The surface of SecB covered by this nanobody consisted mostly of β-strands, with a glycine-containing patch bordered by charged side chains. SecB is a bacterial chaperone that delivers unfolded preproteins to the export machinery.

Target sequence: MKPAIELERYEIEELSYVRSVDNEDLGSDNLKLAIESGMTEDRKNGKVTLKAKFVDQGENKTIVARVSGYFTINSESEQENYLVVNGAAIIFPYLRSAISMVSSLDSSDAVLIPTVNILSLLEEQAKDK

Starting nanobody: DVQLVESGGGLVQPGGSLRLSCAASGFTLIRRNMGWFRQAPGKEREFIGAIDPILGFIYYAISERGRFTISRDNSKNTLYLQMNSLRPEDTAVYYCAAAVSDDITISDPDEYDYWGQGTLVTVSS

In silico complex, binder last:
Amino acid sequence: MKPAIELERYEIEELSYVRSVDNEDLGSDNLKLAIESGMTEDRKNGKVTLKAKFVDQGENKTIVARVSGYFTINSESEQENYLVVNGAAIIFPYLRSAISMVSSLDSSDAVLIPTVNILSLLEEQAKDK
Amino acid sequence: DVQLVESGGGLVQPGGSLRLSCAASGFTLIRRNMGWFRQAPGKEREFIGAIDPILGFIYYAISERGRFTISRDNSKNTLYLQMNSLRPEDTAVYYCAAAVSDDITISDPDEYDYWGQGTLVTVSS
């Protein structure tokens, strides 16, 4: 009956909207997403963090948002993979909503970041760096 | 005044194990994001894993999951990296790092403010 993970709370750790674009971001993709996750040593609690950087060069704006979810972990198996994928999916709407809300405060159109495949994002993060 | 000193590196055969230590002074490590990174010759610094302050959530790079374990001993103010099933590709200088800010991108080396000198791990027959 219990889900394998349960969201206990979430926090918006960073939310910034700046009317500028850094030189290092020129020519880059409009959206960069990153996911991080951790567990307590006893593996009963988890934390998943999504960070987005959205850059619109034409409108000269940069939005950064970082949201963390805190989870209870009820399953014994495959905890790390399950937590990352499903936890990210659970908190993604809060990240999306934060970006849309902050961008809609001025008179320009609100920003809606696209739906992403979490497994693909994790594979991209594992390749680099 | 803040110092991080890694130790425990050395030569080990493939399949072997090593435990690295990072002794911290000038701050209490439970209050900081603490990370392990490594750098092989000619490559960028690579994230291995980290432990965040207070509640101690432990993070691992996806590529390193299952072989490496991070722990800390708060009474000795020391962070540990247990490395098992070592491979020649693990040959690198291993660094301990600490961040001043609490809310960081934990895998990004640019977020960390204090770094140790590094300890060399060589995995070779």

All structures and outcomes here came from a prediction model's assessment of the interface, not from experiment. Residues are numbered sequentially along each chain, without an antibody numbering scheme.

In the starting design, the binder's CDR2 loop lay along target residues Ser37 to Thr40 and reached Lys47 and Tyr70. CDR3 met the target's Glu13, Glu36, Lys51 and Arg66, while the framework touched Glu80, Asn81 and Leu122. Each candidate was made from the best design so far and compared with it.

## Candidate 1: Tyr59 to Gly

The binder's Tyr59, in CDR2, rested against target Ser37 and Gly38. Swapping it for Gly was predicted to impair binding severely, and the starting design was retained. The model could no longer place the nanobody with confidence. Glycine leaves a strand's backbone exposed, so the ring had probably supplied a broad cover for target Gly38.

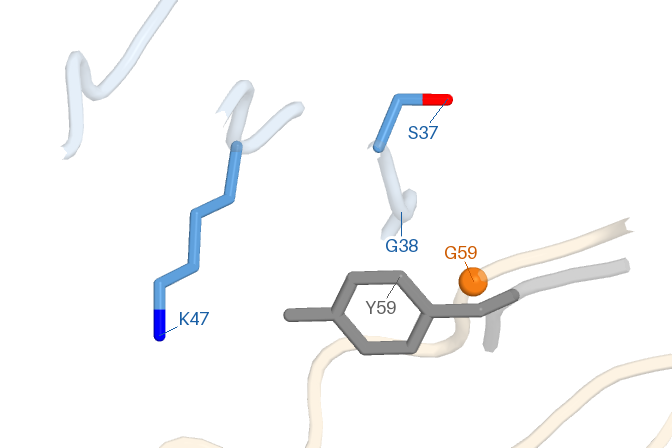
Tyr59 to Gly, with the old side chain in gray, the new residue in orange, and target Ser37, Gly38 and Lys47 in blue. Here and below, any dashes link polar atoms that lie close in one sampled model; the description keeps to bonds found in a majority of the models.

## Candidate 2: Ile58 to Leu, Ser101 to Lys

Ile58 in CDR2 shared a backbone-to-backbone hydrogen bond with target Met39, whereas Ser101 in CDR3 had no consistent partner. With Leu and Lys in their places, the candidate ranked higher, and both swaps were carried forward. Leu58 kept the bond and added packing against target Glu41, while Lys101 stayed unengaged. This made leucine the likelier contributor, although neither swap was tested alone.

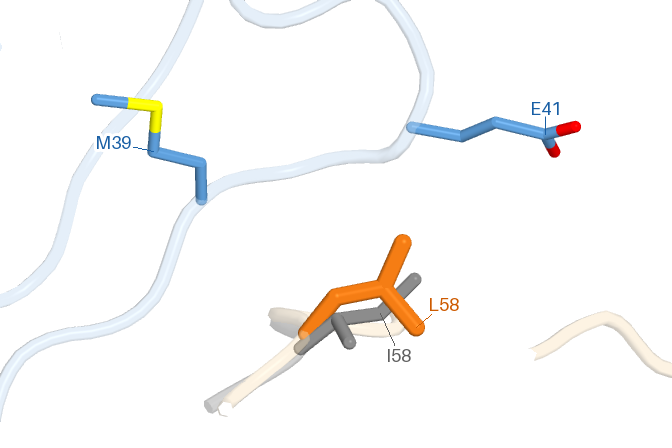
Ile58 to Leu, beside target Met39 and Glu41.

## Candidate 3: Thr105 to Asp

Thr105 in CDR3, initially hydrogen-bonded to target Lys51, now only grazed that residue, Glu36 and Arg66. The Asp variant underperformed in silico and was dropped. Asp105 packed against Lys51 and formed a salt bridge with it, but also brought negative charge close to Glu36. The binder's Ile106 lost both its contacts with Glu36, and framework Arg65 lost its packing against target Glu80. Repulsion may have shifted the loop, costing more than the bridge repaid.

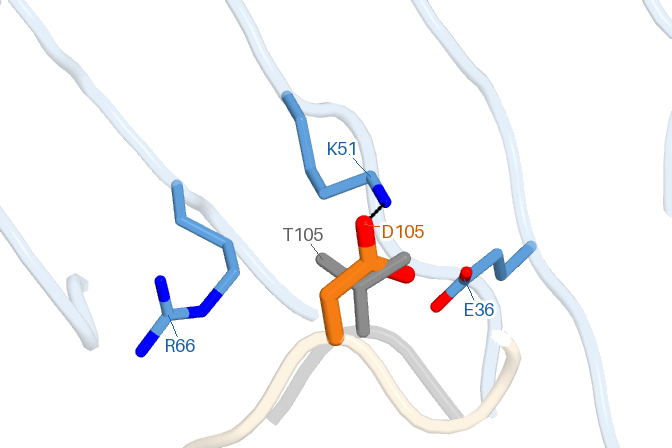
Thr105 to Asp, among target Glu36, Lys51 and Arg66.

## Candidate 4: Ser107 to Tyr

Ser107 in CDR3 held target Glu36 through two hydrogen bonds, from its backbone and its hydroxyl. A swap to Tyr was predicted to destabilize the complex and was not kept. Tyr107 made neither bond and leaned instead on target Lys129. The large ring probably could not fit where serine had approached the carboxylate.

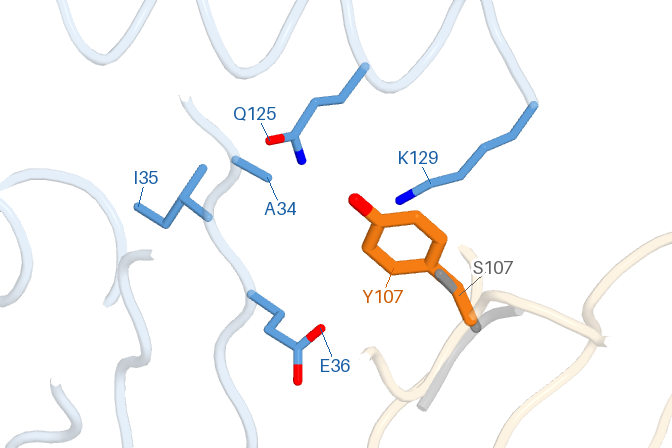
Ser107 to Tyr, with target Ala34, Ile35, Glu36, Gln125 and Lys129.

## Candidate 5: Phe57 to Tyr, Leu58 to Lys

Both swaps fell in CDR2. Phe57 nestled among target Gly38, Met39, Thr40, Asn45, Gly46, Lys47 and Tyr70, and Leu58 contacted Met39 and Glu41. The pair ranked lower and was set aside.

Tyr57 touched the same residues, Lys58 kept the backbone bond while trading packing for a salt bridge with Glu41, and the binder's Thr105 regained its bond to target Lys51. These contacts did not explain the decline. Partial burial of the new hydroxyl or the loss of leucine's packing could have been responsible.

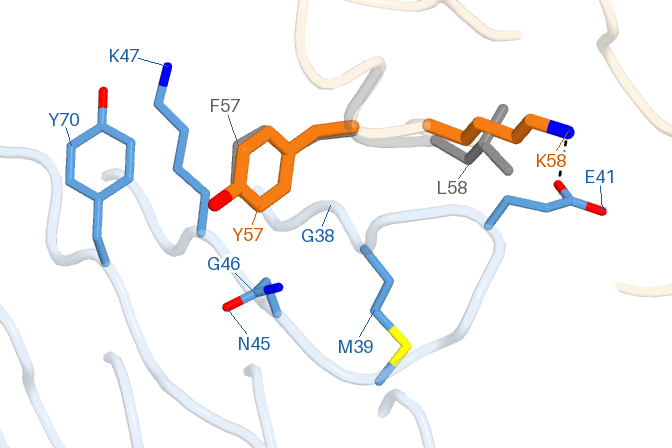
Phe57 to Tyr and Leu58 to Lys, with target residues including Met39, Glu41, Lys47 and Tyr70.

## Candidate 6: Asp52 to Glu, Asp103 to Phe

Asp52 in CDR2 formed a salt bridge with target Lys47, and Asp103 in CDR3 lay against the similarly charged target Glu13. Together, the swaps to Glu and Phe were predicted to improve binding, and this became the best design so far.

The longer Glu52 preserved the bridge and also packed against Lys47. Phe103 contacted Glu13 without a charge conflict, and the binder's Tyr59 extended its packing to target Glu36. Relief of repulsion was a plausible cause, but the effects of the two swaps could not be separated.

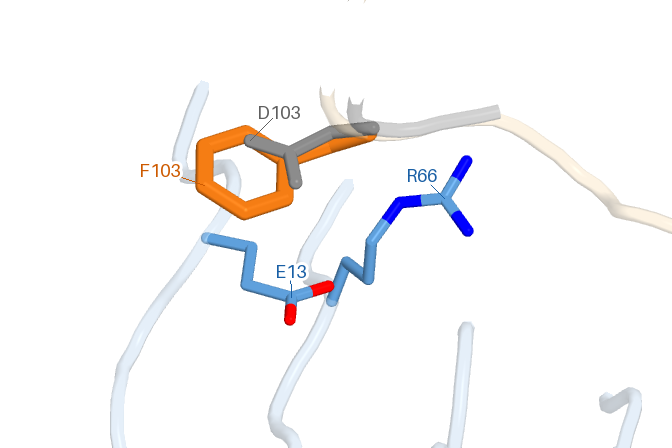
Asp103 to Phe, next to target Glu13 and Arg66.

## Candidate 7: Leu55 to Arg, Phe103 to Asn

Leu55 in CDR2 only brushed target Thr40, while Phe103 in CDR3 rested on Glu13. With Arg and Asn at these positions, the candidate ranked about level and was not adopted. Arg55 came near the like charge of target Arg9, and Asn103 still packed against Glu13. Unless the swaps offset each other, position 103 did not require an aromatic ring.

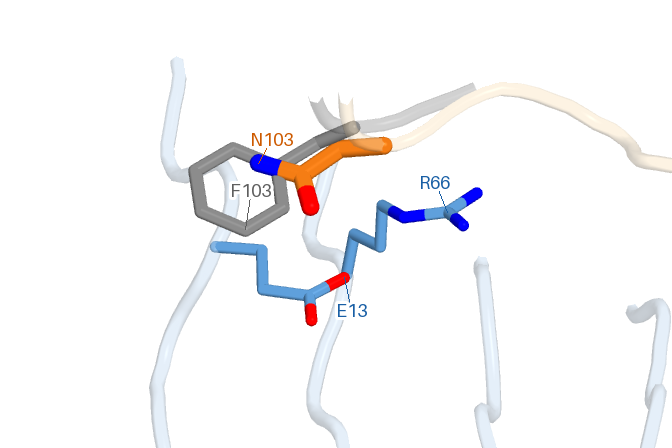
Phe103 to Asn, with target Glu13 and Arg66.

## Candidate 8: Thr105 to Arg

The binder's Thr105, in marginal contact with target Glu36, Lys51 and Arg66, was next swapped for Arg. This was expected to hurt binding greatly and was discarded. No reliable arrangement of the complex emerged. A long cation may have been crowded or repelled by Lys51 and Arg66. Taken with the Asp variant, this suggested that a site lined by both charges readily accepted neither.

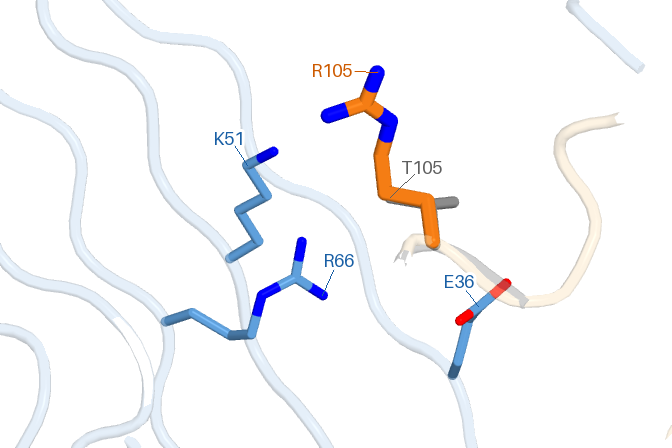
Thr105 to Arg, laid onto the earlier design's pose, with target Glu36, Lys51 and Arg66.

## Candidate 9: Asp102 to Arg

Asp102 in CDR3 had no persistent contact with SecB. The variant with Arg there outperformed the best design so far in silico and replaced it. Arg102 merely sat near target Lys47, a like charge, so its contacts did not account for the gain. Reversing a charge in this acidic loop might have altered its shape or eased its approach to the target's glutamates.

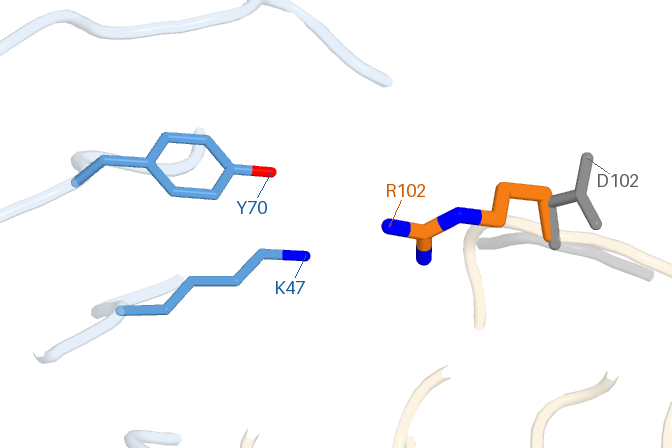
Asp102 to Arg, near target Lys47 and Tyr70.

## Candidate 10: Tyr59 to Arg, Phe103 to Pro

The binder's Tyr59 covered target Glu36, Ser37 and Gly38. Its Phe103 touched target Glu13 and now made a backbone hydrogen bond to Arg66. Introducing Arg and Pro was predicted to destabilize the complex greatly, and neither was kept. The binding geometry became uncertain. Loss of the tyrosine ring, proline's restriction of the backbone, or both could have been the cause.

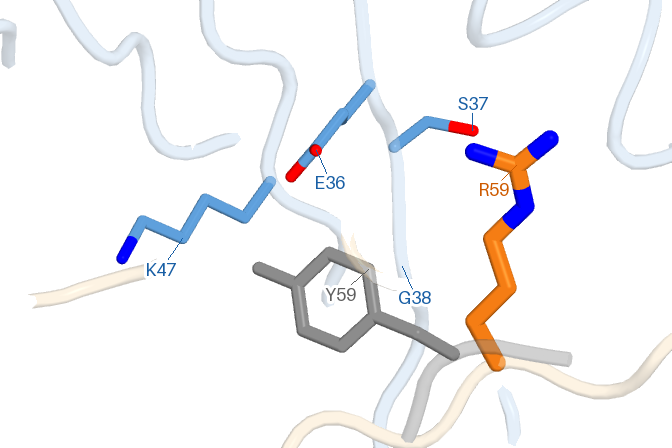
Tyr59 to Arg, with target Glu36, Ser37, Gly38 and Lys47.

## Candidate 11: Tyr59 to Asn, Glu111 to Thr

Here Asn replaced the binder's Tyr59 over target Glu36 to Gly38, and Thr replaced Glu111, a CDR3 residue that scarcely reached target Arg66. The candidate ranked far lower and was rejected. The model found no dependable placement for it. Since Glu111 had made so little contact, the missing ring was the likelier explanation, though the pairing left this unproven.

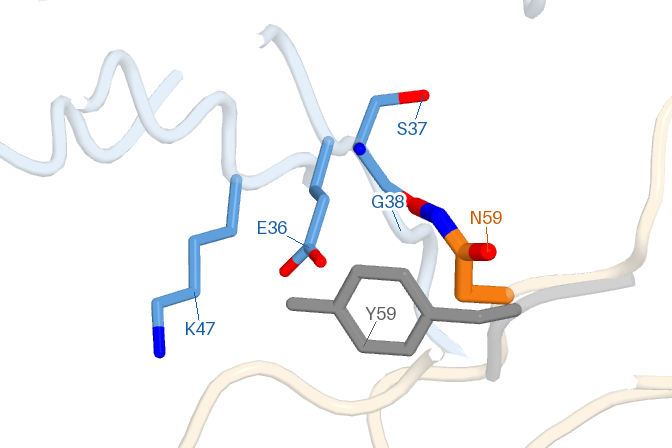
Tyr59 to Asn, alongside target Glu36, Ser37, Gly38 and Lys47.

## Candidate 12: Phe103 to Arg, Ile106 to Tyr

Within CDR3, Phe103 contacted target Glu13 and Arg66, and Ile106 engaged Glu36 through packing and a backbone hydrogen bond. The double swap underperformed by a wide margin in silico and went no further.

Arg103 packed against Glu13 and Arg66 and formed a salt bridge with the former, while Tyr106 kept both contacts with Glu36. However, the binder's Ser107 lost its side-chain bond to Glu36. The added bulk may have distorted the loop, and the new ion pair evidently did not compensate.

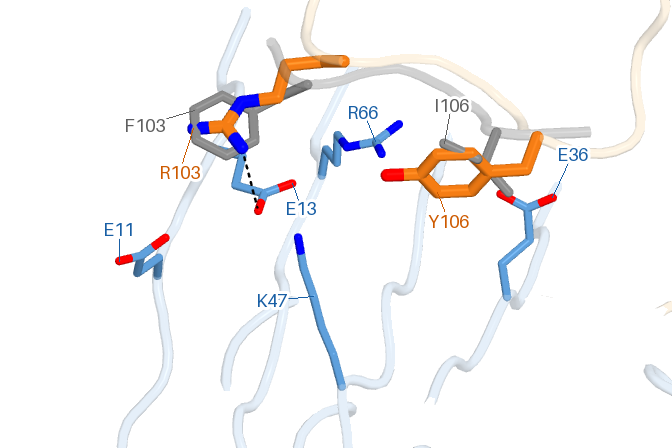
Phe103 to Arg and Ile106 to Tyr, with target Glu11, Glu13, Glu36, Lys47 and Arg66.

## Candidate 13: Phe57 to Met, Ser107 to Val

The binder's Phe57 occupied the patch around target Met39, Gly46 and Tyr70, and its Ser107 was doubly bonded to Glu36. Swapping them for Met and Val was predicted to impair binding, so both stayed as they were. Met57 covered much the same patch, gaining Gly38 but losing Asn45, and Val107 kept only the backbone bond. Either the missing hydroxyl or the exchange of a rigid ring for a flexible chain could have mattered.

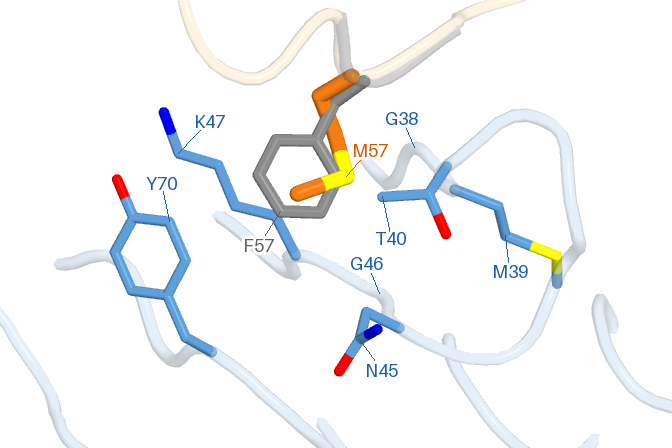
Phe57 to Met, among target Gly38 to Thr40, Asn45 to Lys47, and Tyr70.

## Candidate 14: Glu52 to Gly, Ile106 to Val

Two binder side chains were shortened: Glu52, paired with target Lys47, and Ile106, lying against target Glu36. Predicted binding was essentially unchanged, and the swaps were not carried forward. Gly52 had no stable contact, and Val106 kept only its backbone bond. Elsewhere, binder Arg65 stopped packing against target Glu80, and binder Arg102 no longer sat near Lys47. The salt bridge appeared dispensable, perhaps because a repulsion disappeared with it.

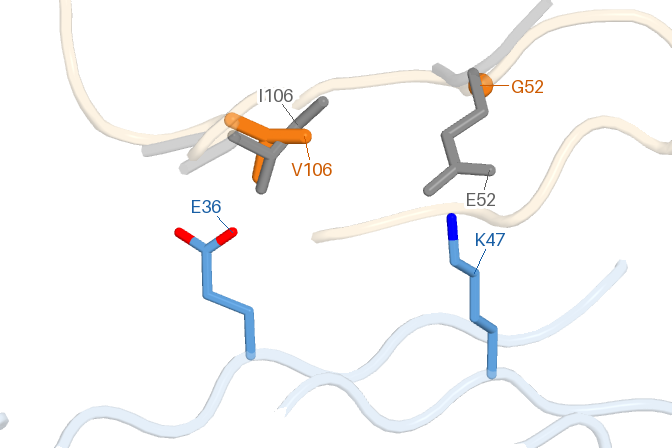
Glu52 to Gly and Ile106 to Val, with target Glu36 and Lys47.

## Candidate 15: Ile106 to Val

This time the binder's Ile106, packed against and backbone-bonded to target Glu36, was swapped for Val alone. The candidate performed comparably in silico, and Ile was retained. Val106 again gave up the packing but preserved the hydrogen bond, suggesting that isoleucine's extra carbon contributed little.

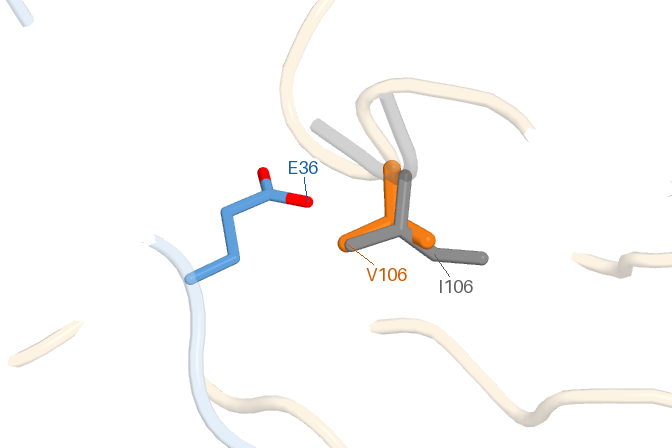
Ile106 to Val, beside target Glu36.

## Candidate 16: Tyr59 to Arg, Arg102 to Tyr

The binder's Tyr59 lay across target Glu36 to Gly38, and its Arg102 was close to target Lys47. Exchanging the two side chains was expected to hurt binding severely, and the candidate was discarded. The nanobody could not be positioned reliably. Removing Arg102 may have contributed, but the result matched every other candidate that lacked Tyr59.

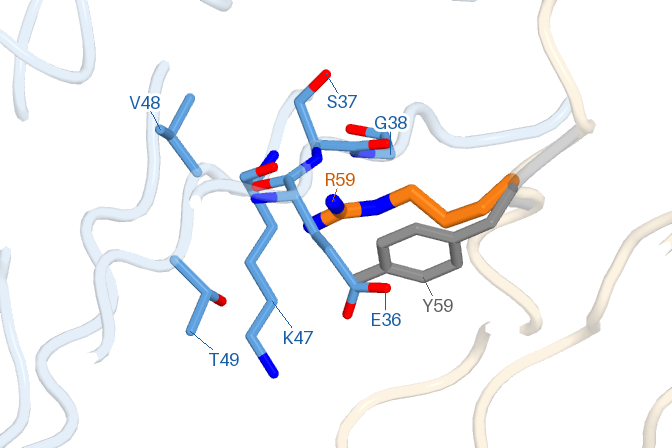
Tyr59 to Arg, superimposed on the earlier design's pose, with target Glu36 to Gly38 and Lys47 to Thr49.

## The resulting design and the preferences of SecB

Candidate 9 was the best overall, ranking far above the start with a confidently predicted interface. It carried Asp52 to Glu, Ile58 to Leu, Ser101 to Lys, Asp102 to Arg and Asp103 to Phe.

Final nanobody: DVQLVESGGGLVQPGGSLRLSCAASGFTLIRRNMGWFRQAPGKEREFIGAIEPILGFLYYAISERGRFTISRDNSKNTLYLQMNSLRPEDTAVYYCAAAVKRFITISDPDEYDYWGQGTLVTVSS

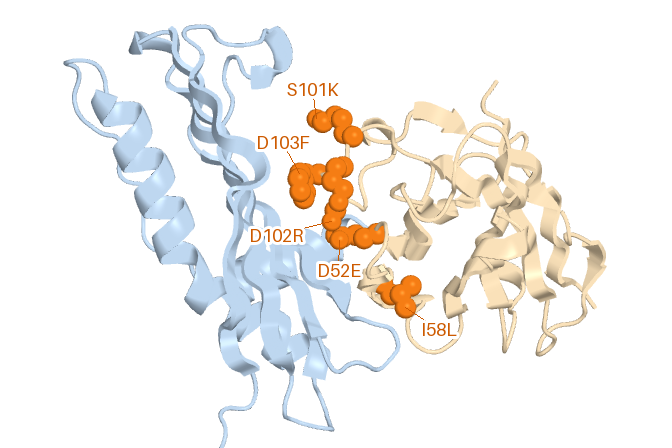
The final complex, with SecB in pale blue, the nanobody in pale orange, and side chains that differ from the start as orange spheres.

The predictions favored a binder anchored by CDR2, with Tyr59 over target Glu36 to Gly38 and Phe57 on the patch around Gly46 and Tyr70. Between them, the binder's Leu58 combined a backbone bond to Met39 with packing against Glu41. The evidence was strongest for Tyr59, since positions 57 and 58 were varied only in double swaps.

In CDR3, the predictions favored holding target Glu36 with the backbone of positions 106 and 107 and the small hydroxyl side chain of Ser107. Either Ile or Val served at 106. The higher-ranking designs also had a less acidic loop, with Arg at 102 and an uncharged residue such as Phe or Asn at 103, facing target Glu13.

The changes to avoid were removing the ring at 59, placing Asp or Arg instead of the small, neutral Thr at 105, and adding bulk at 107 or possibly 106. New salt bridges from binder positions 58, 103 and 105 all appeared in lower-ranking candidates, so on this surface the predictions favored preserving close packing and hydrogen bonds over adding charge pairs.